User: An arginine supplies the only positively charged side chain in this site on a pentapeptide repeat-containing protein from Burkholderia pseudomallei. What suits a nanobody here?

Target: MSDLVHTALAALADTRTLTGIDLSDADLSGRDLSGCTFERVSLRGANLSAAQLDATRWLHCDLTGARLDGATR

Starting nanobody: QVQLVESGGGLVQAGGSLRLSCAASGSVDIIVVVGWYRQAPGKERELVAAIIIATGTTYYADSVKGRFTISRDNAKNTVYLQMNSLKPEDTAVYYCAALLMFDPDDYWGQGTQVTVSS

Backbone model:
């Protein structure tokens, strides 16, 4: 994951929205993403195991093959 | 399909200021984040500042906080790095890079040299 992708993810605490980012195969395990909106985000093969996803919105996202073991909803 | 052209580099005395510009062309609507990196001789390239284009949210490396300011002009598709209180250790090639929608690879400009003399 590039530094710019990390910057976008770290900024979610303020922006609450992520748009147009390719997070395919990204390791997001255990991350707190609660209350965030994801628009046009690719998460193909991404690891969302144990992530906190409460109150998230997912608009036109691709979750094909993503791992969600133990993620909250 | 995005080109980035940096400008504004040069030679400056310690304590001086420079403003770098990163002009984007092509498919500019799909730019999500723009960052300024620098690479000094014999060192790894490091991210010094970044801006989320849609929101204006910024990031700064600790080494430049309070001295550098990243900003955007969306009408000109240009991102700026205002560098104040320059030190000899800021000497590097500065690169503009962009994260695009739906592309896992960052896009890079050619770089601009900044040299800070004592």
């Amino acid at each position: 994951m590039s530094d710019l992708v990390h910057t976008a993810l770290a900024a979610l605490a303020d922006t609450r929205t992520l748009t147009g980012i390719d997070l395919s195969d990204a390791d997001l395990s255990g991350r707190d993403l609660s209350g965030c909106t994801f628009e046009r985000v690719s998460l193909r093969g991404a690891n969302l195991s144990a992530a906190q996803l409460d109150a998230t919105r997912w608009l036109h996202c691709d979750l094909t093959g993503a791992r969600l073991d133990g993620a909250t909803r | 399909q995005v080109q980035l052209v940096e400008s504004g580099g040069g030679l400056v005395q310690a304590g001086g200021s420079l403003r770098l510009s990163c002009a984007a062309s092509g498919s500019v609507d799909i730019i999500v984040v723009v960052g300024w990196y620098r690479q000094a001789p014999g060192k790894e390239r490091e991210l010094v500042a970044a801006i989320i284009i849609a929101t204006g949210t910024t990031y700064y490396a600790d080494s430049v906080k309070g001295r550098f300011t990243i900003s955007r002009d969306n009408a000109k598709n240009t991102v700026y790095l205002q560098m104040n209180s320059l030190k000899p250790e800021d000497t590097a090639v500065y690169y503009c890079a962009a994260l695009l929608m739906f592309d896992p690879d960052d896009y890079w400009g050619q770089g601009t040299q900044v040299t800070v003399s004592s």

Advisor: The nanobody starts out against a helical stretch around target Leu4 and a loop around target Gly20, with that arginine, Arg40, alongside. All structures and shifts in binding are computed, not measured. Numbering is sequential along each chain.

User: Nanobody Leu99 contacts target Leu4, Val5 and Ile21, Phe102 meets target Gly20 and Arg40, and Pro104 meets target Asp22. What do p.Leu99Tyr, p.Phe102Leu and p.Pro104Val do?

Advisor: The mutant is predicted to bind worse than the start. It has no reliable pose, and the three effects cannot be separated.

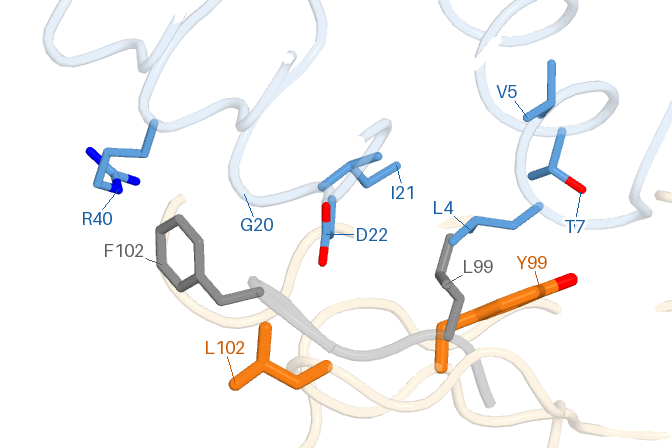
Shown are p.Leu99Tyr and p.Phe102Leu near target Leu4, Ile21 and Arg40, with old side chains gray, new ones orange and target residues blue. Here and below, any dashes link polar atoms that lie close in one sampled model; a bond that most other predictions lack is treated as absent in the text.

User: What about p.Tyr59Lys, p.Asp103Gly and p.Pro104Asn? Tyr59 grazes target Thr7, while Asp103 brushes target Asp22, where Pro104 rests.

Advisor: Predicted affinity decreases, so the start stays. The model cannot place this mutant with confidence, leaving the cause open.

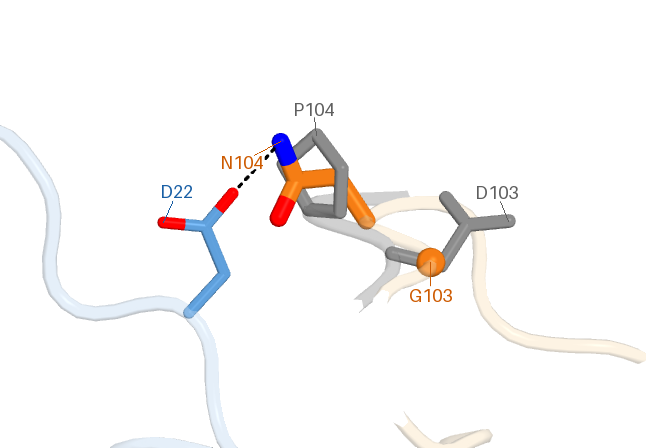
Here p.Pro104Asn and p.Asp103Gly appear with target Asp22.

User: And p.Tyr59Phe alone, at that light contact with target Thr7?

Advisor: The predicted effect is positive, making this the best design so far. Phe59, in CDR2, lies against target Thr7, Ala10 and Ala11. Nanobody Val33 gains target Thr7 and Ala8, while Ile52 loses the latter. Without its hydroxyl, the ring probably settles more easily onto the helix's methyl groups.

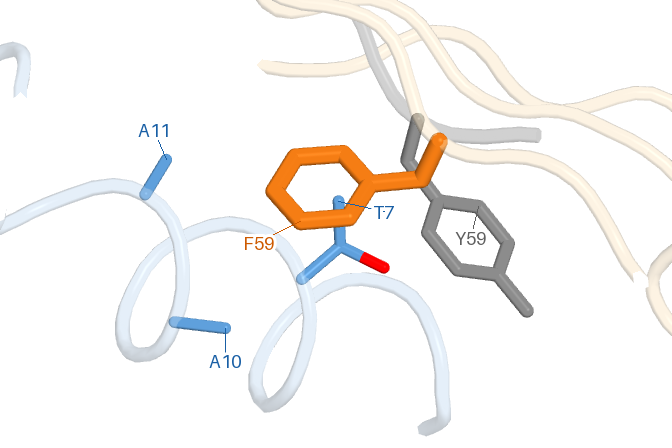
Target Thr7, Ala10 and Ala11 are drawn with p.Tyr59Phe.

User: Val32 touches target Ile21, Ile52 target Thr7 and Ala11, and Pro104 target Asp22. What follows from p.Val32Tyr, p.Ile52Val and p.Pro104Lys?

Advisor: This mutant is predicted to bind better, and all three carry forward. Tyr32, in CDR1, spans target Ala8, Leu18 and Ile21, Val52 only skims target Ala11, and Lys104 stays against target Asp22. Wider hydrophobic coverage or charge attraction may help, but neither is isolated.

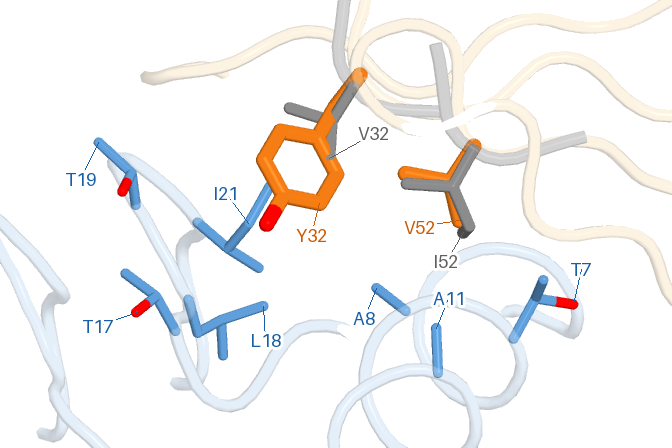
The view shows p.Val32Tyr and p.Ile52Val with target Ala8, Ala11, Leu18 and Ile21.

User: How about p.Ile30Arg, p.Thr55Ser and p.Phe102Tyr? Ile30 has no lasting contact, and Thr55 meets target Thr15. Phe102 lies on target Gly20 and Arg40, with a backbone-to-backbone hydrogen bond to that glycine.

Advisor: Predicted affinity increases, and all three are kept. Arg30 still has no steady partner, Ser55 hardly reaches target Thr15, and Tyr102 preserves the phenylalanine's contacts. The contacts do not explain the gain.

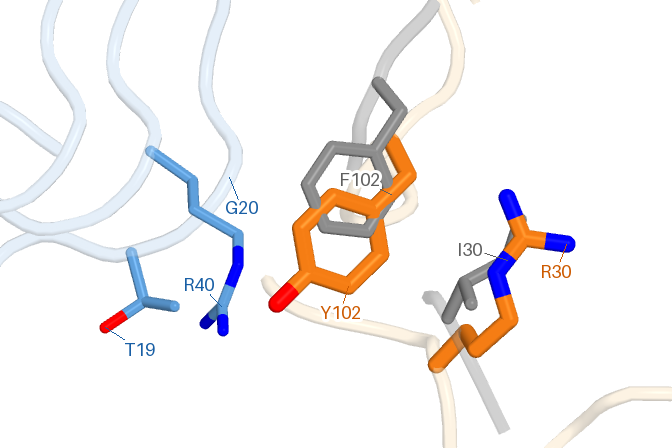
Here p.Phe102Tyr and p.Ile30Arg appear with target Thr19, Gly20 and Arg40.

User: What if p.Tyr102Leu replaces that CDR3 ring on target Gly20 and Arg40?

Advisor: The mutant is far less likely to bind, by the model, so tyrosine stays. Leu102 keeps the backbone bond and packing with target Gly20 but loses target Arg40. A flat aromatic ring can lie against arginine's charged group, which leucine probably cannot imitate.

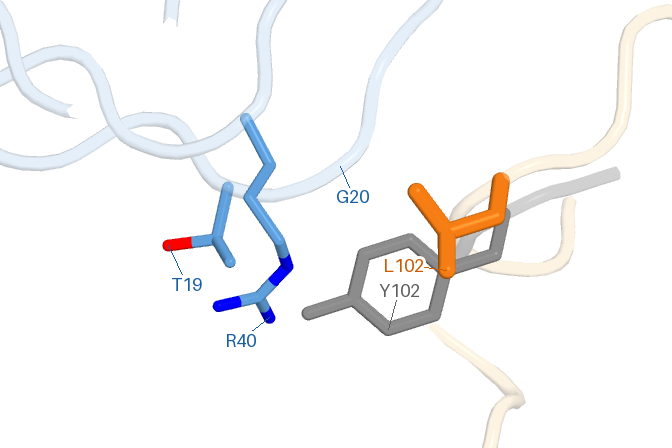
Target Gly20 and Arg40 are drawn with p.Tyr102Leu.

User: Suppose p.Tyr102Leu comes with p.Ser55Thr and p.Thr57Ile? Ser55 brushes target Thr15, and Thr57 grazes target Ala11, Asp14 and Thr15.

Advisor: The predicted effect is strongly negative, and none is kept. Thr55 remains marginal, Ile57 meets target Asp14, and nanobody Asp106 gains target Leu4. Leu102 again loses target Arg40, the likeliest cause given its result alone.

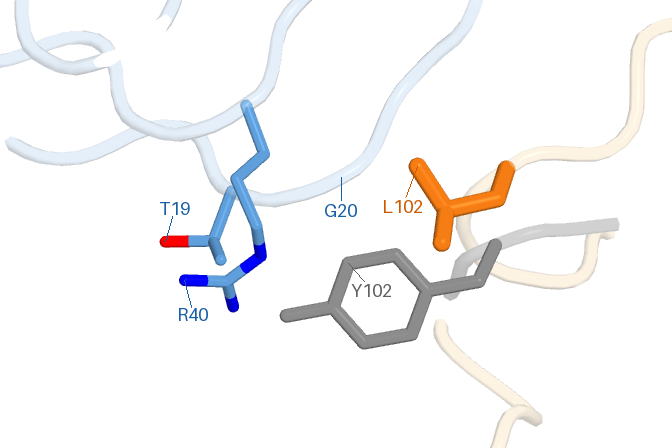
This mutant's p.Tyr102Leu appears with target Thr19, Gly20 and Arg40.

User: Ala50 rests on target Thr7, Ala98 skims target Leu4, and Leu99 sits against target Leu4, Val5 and Ile21. What of p.Ala50Ile, p.Ala98Ser and p.Leu99Val?

Advisor: This mutant is predicted to bind far worse than the best design so far. No dependable pose emerges. Valine may be too short or isoleucine too bulky, but the blame cannot be assigned.

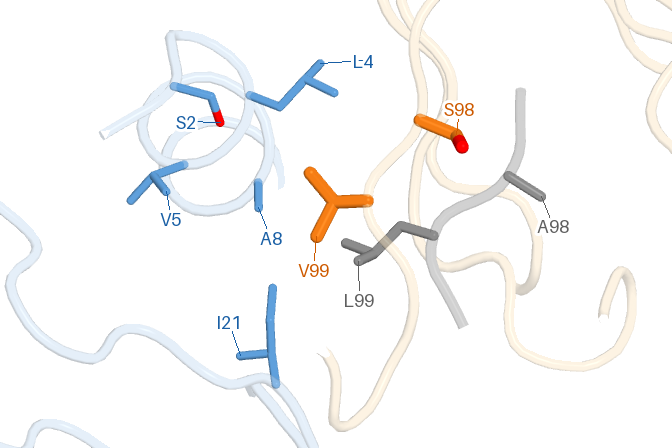
The view shows p.Leu99Val and p.Ala98Ser with target Leu4, Val5 and Ile21.

User: And p.Leu99Phe alone, against that same hydrophobic patch?

Advisor: Predicted affinity decreases sharply, and leucine stays. The mutant's placement is uncertain. Since phenylalanine is also hydrophobic, its larger, rigid shape is the likely problem.

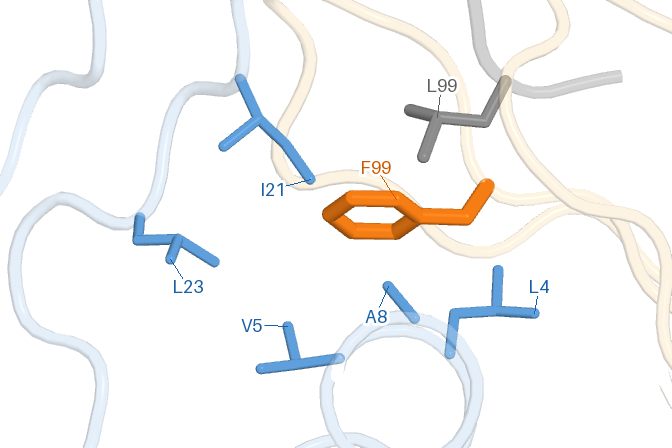
Target Leu4, Val5, Ala8 and Ile21 are drawn with p.Leu99Phe.

User: Nanobody Val33, Ala50 and Phe59 all contact target Thr7, and Val33 also meets target Leu4 and Ala8. What do p.Val33Ser, p.Ala50Thr and p.Phe59Thr do?

Advisor: By the model, the mutant is much less likely to bind, and it is dropped. It has no trustworthy pose. Together, these hydroxyl-bearing side chains may be too polar for this face of the helix.

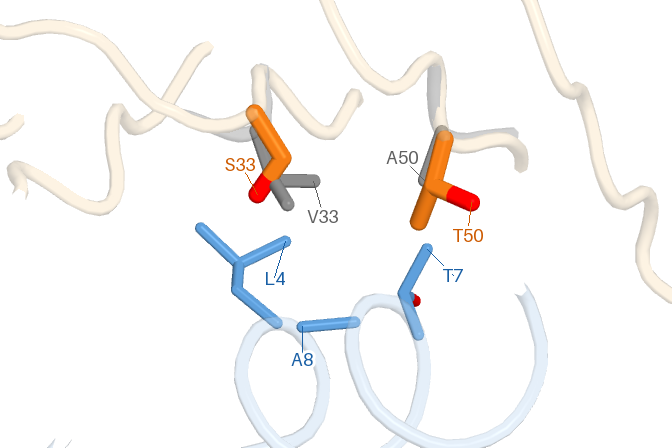
With the mutant laid onto the earlier design's pose, p.Val33Ser and p.Ala50Thr appear beside target Leu4, Thr7 and Ala8.

User: What about p.Leu99Trp, p.Leu100Asn and p.Asp106Trp? Leu99 covers its hydrophobic patch, Leu100 brushes target Ile21, and Asp106 hydrogen-bonds to target Ser2.

Advisor: The predicted effect is heavily negative, so none carries forward. The model finds no convincing arrangement. Two tryptophans may crowd the interface, though no single substitution can be blamed.

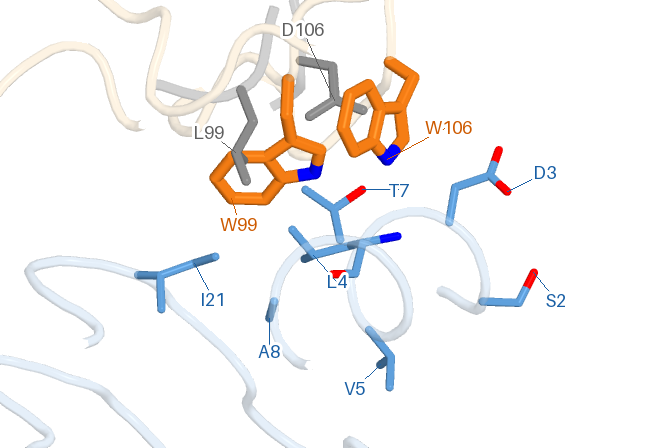
Here p.Leu99Trp and p.Asp106Trp appear with target Ser2, Leu4 and Ile21.

User: How does p.Leu99Ile fare, where leucine meets target Leu4, Val5 and Ile21?

Advisor: It is predicted to bind much worse and is set aside, with no reliable pose. Isoleucine matches leucine in size but branches nearer the backbone. Along with the phenylalanine result, this suggests that exact shape matters here.

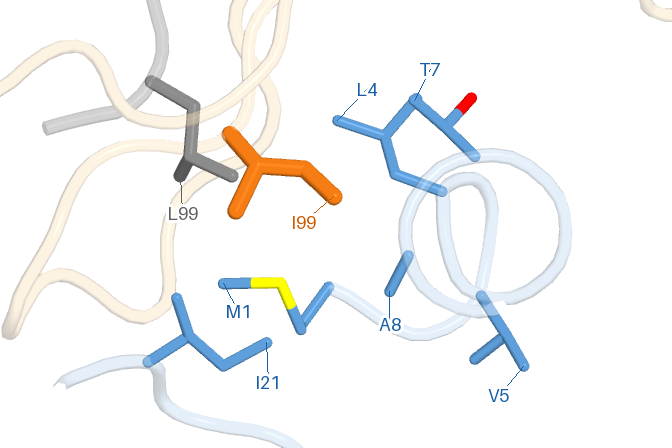
Target Leu4, Val5 and Ile21 are drawn with p.Leu99Ile.

User: Met101 now rests on target Thr19. What does p.Met101Asn do?

Advisor: Predicted affinity decreases steeply, so methionine stays. Asn101 hydrogen-bonds to the backbone of target Thr19, and Asp106 gains target Leu4. However, Val33 loses target Ala8 and Leu99 loses target Ile21. The new bond probably cannot repay the lost packing and the cost of stripping water from an amide.

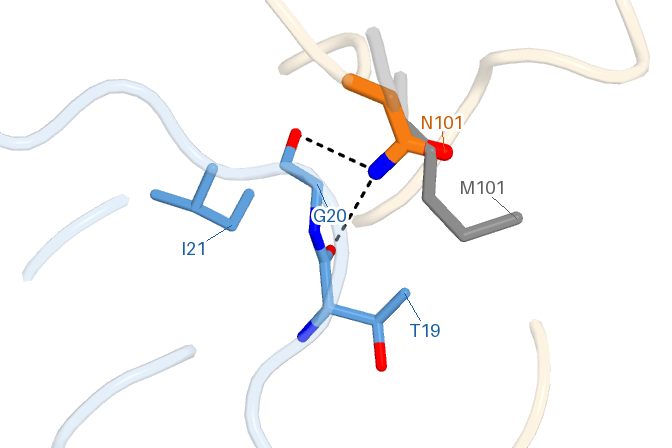
The view shows p.Met101Asn with target Thr19, Gly20 and Ile21.

User: And p.Thr57Ile alone, where threonine lightly touches target Ala11, Asp14 and Thr15?

Advisor: This mutant is more likely to bind, by the model, and becomes the best design so far. Ile57 presses against target Asp14, perhaps because its extra bulk closes a gap beside CDR2. Earlier, p.Tyr102Leu probably masked this benefit.

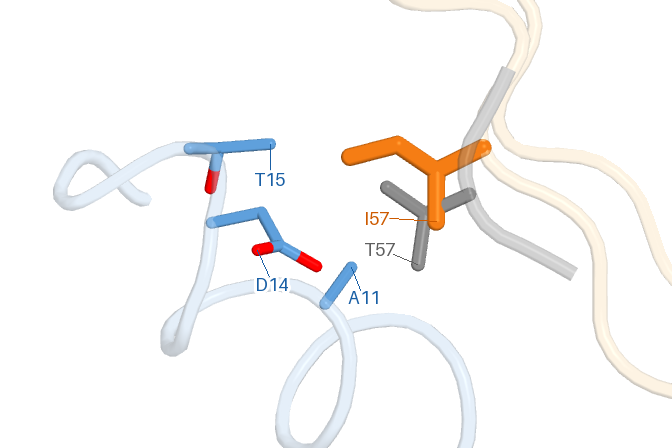
Target Ala11, Asp14 and Thr15 are drawn with p.Thr57Ile.

User: With Ile57 on target Asp14, Tyr102 on target Gly20 and Arg40, and Lys104 on target Asp22, what follows from p.Ile57Ser, p.Tyr102Phe and p.Lys104Pro?

Advisor: The predicted effect is large and negative, and none is kept. The pose is uncertain. Phe102 and Pro104 both contact the target in the starting design, so the trouble may lie in Ser57 or in the combination.

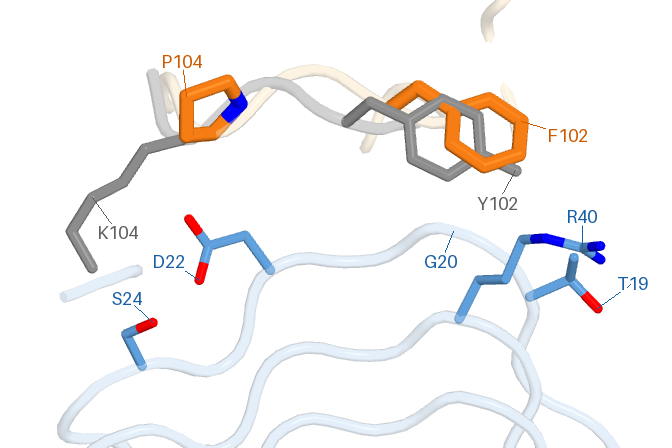
Here p.Tyr102Phe and p.Lys104Pro appear with target Gly20, Asp22 and Arg40.

User: With Ile57 in place and Tyr102 still on target Gly20 and Arg40, how does p.Tyr102Leu fare?

Advisor: It is again predicted to bind far worse and is dropped. The backbone bond survives while the contact with target Arg40 disappears, supporting a role for the ring.

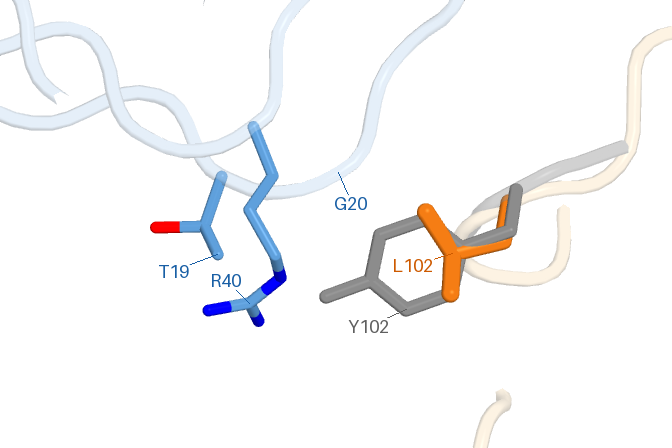
The view shows p.Tyr102Leu with target Thr19, Gly20 and Arg40.

User: What about p.Tyr102His, p.Lys104Thr and p.Asp106Met? Tyr102 has those same partners, Lys104 meets target Asp22, and Asp106 touches target Leu4 and hydrogen-bonds to target Ser2.

Advisor: Predicted affinity decreases greatly, leaving the best design so far unchanged. No credible pose results. A smaller ring, a lost charge attraction or a lost hydrogen bond could each contribute.

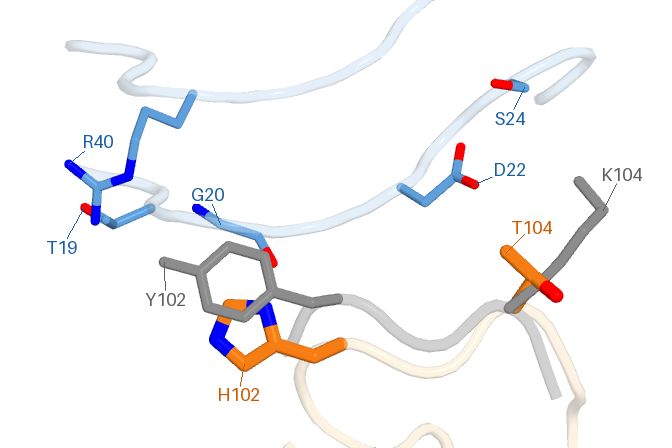
Target Gly20, Asp22 and Arg40 are drawn with p.Tyr102His and p.Lys104Thr.

User: Which design is best overall?

Advisor: The one carrying p.Ile30Arg, p.Val32Tyr, p.Ile52Val, p.Thr55Ser, p.Thr57Ile, p.Tyr59Phe, p.Phe102Tyr and p.Pro104Lys. It is predicted to bind far better than the start, with a confidently modelled interface.

Final nanobody: QVQLVESGGGLVQAGGSLRLSCAASGSVDRIYVVGWYRQAPGKERELVAAIVIASGITFYADSVKGRFTISRDNAKNTVYLQMNSLKPEDTAVYYCAALLMYDKDDYWGQGTQVTVSS

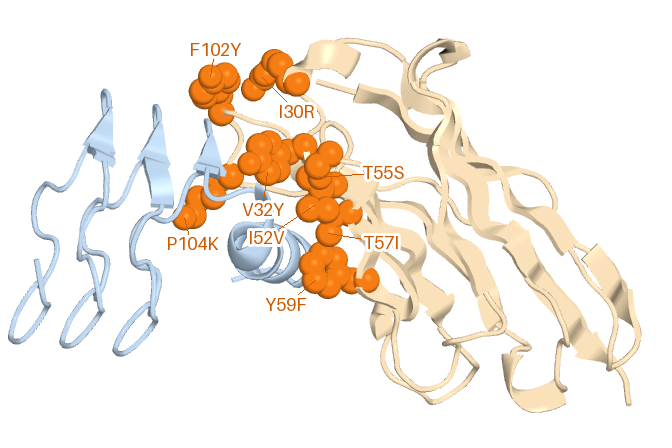
The whole complex shows the target in pale blue and the nanobody in pale orange, with side chains that differ from the start as orange spheres.

User: What does this target want from a binder?

Advisor: The predictions favor closely fitted, mostly nonpolar packing. In CDR3, that means Leu99 on target Leu4, Val5 and Ile21, and Met101 on target Thr19 and Gly20. An aromatic Tyr102 reaches target Arg40 while its backbone bonds to target Gly20. In CDR2, single substitutions support Phe59 on target Thr7, Ala10 and Ala11, and Ile57 on target Asp14.

Other contacts are not tested individually. Nanobody Tyr32, Val33 and Ala50 add packing along the helix, and framework Tyr37 and Leu47 meet target Asp3. Lys104 lies on target Asp22, and Asp106 bonds to target Ser2.

The predictions argue against reshaping the nanobody's Leu99, even to isoleucine, trading its ring at 102 for leucine, putting asparagine at 101, or making positions 33, 50 and 59 polar together.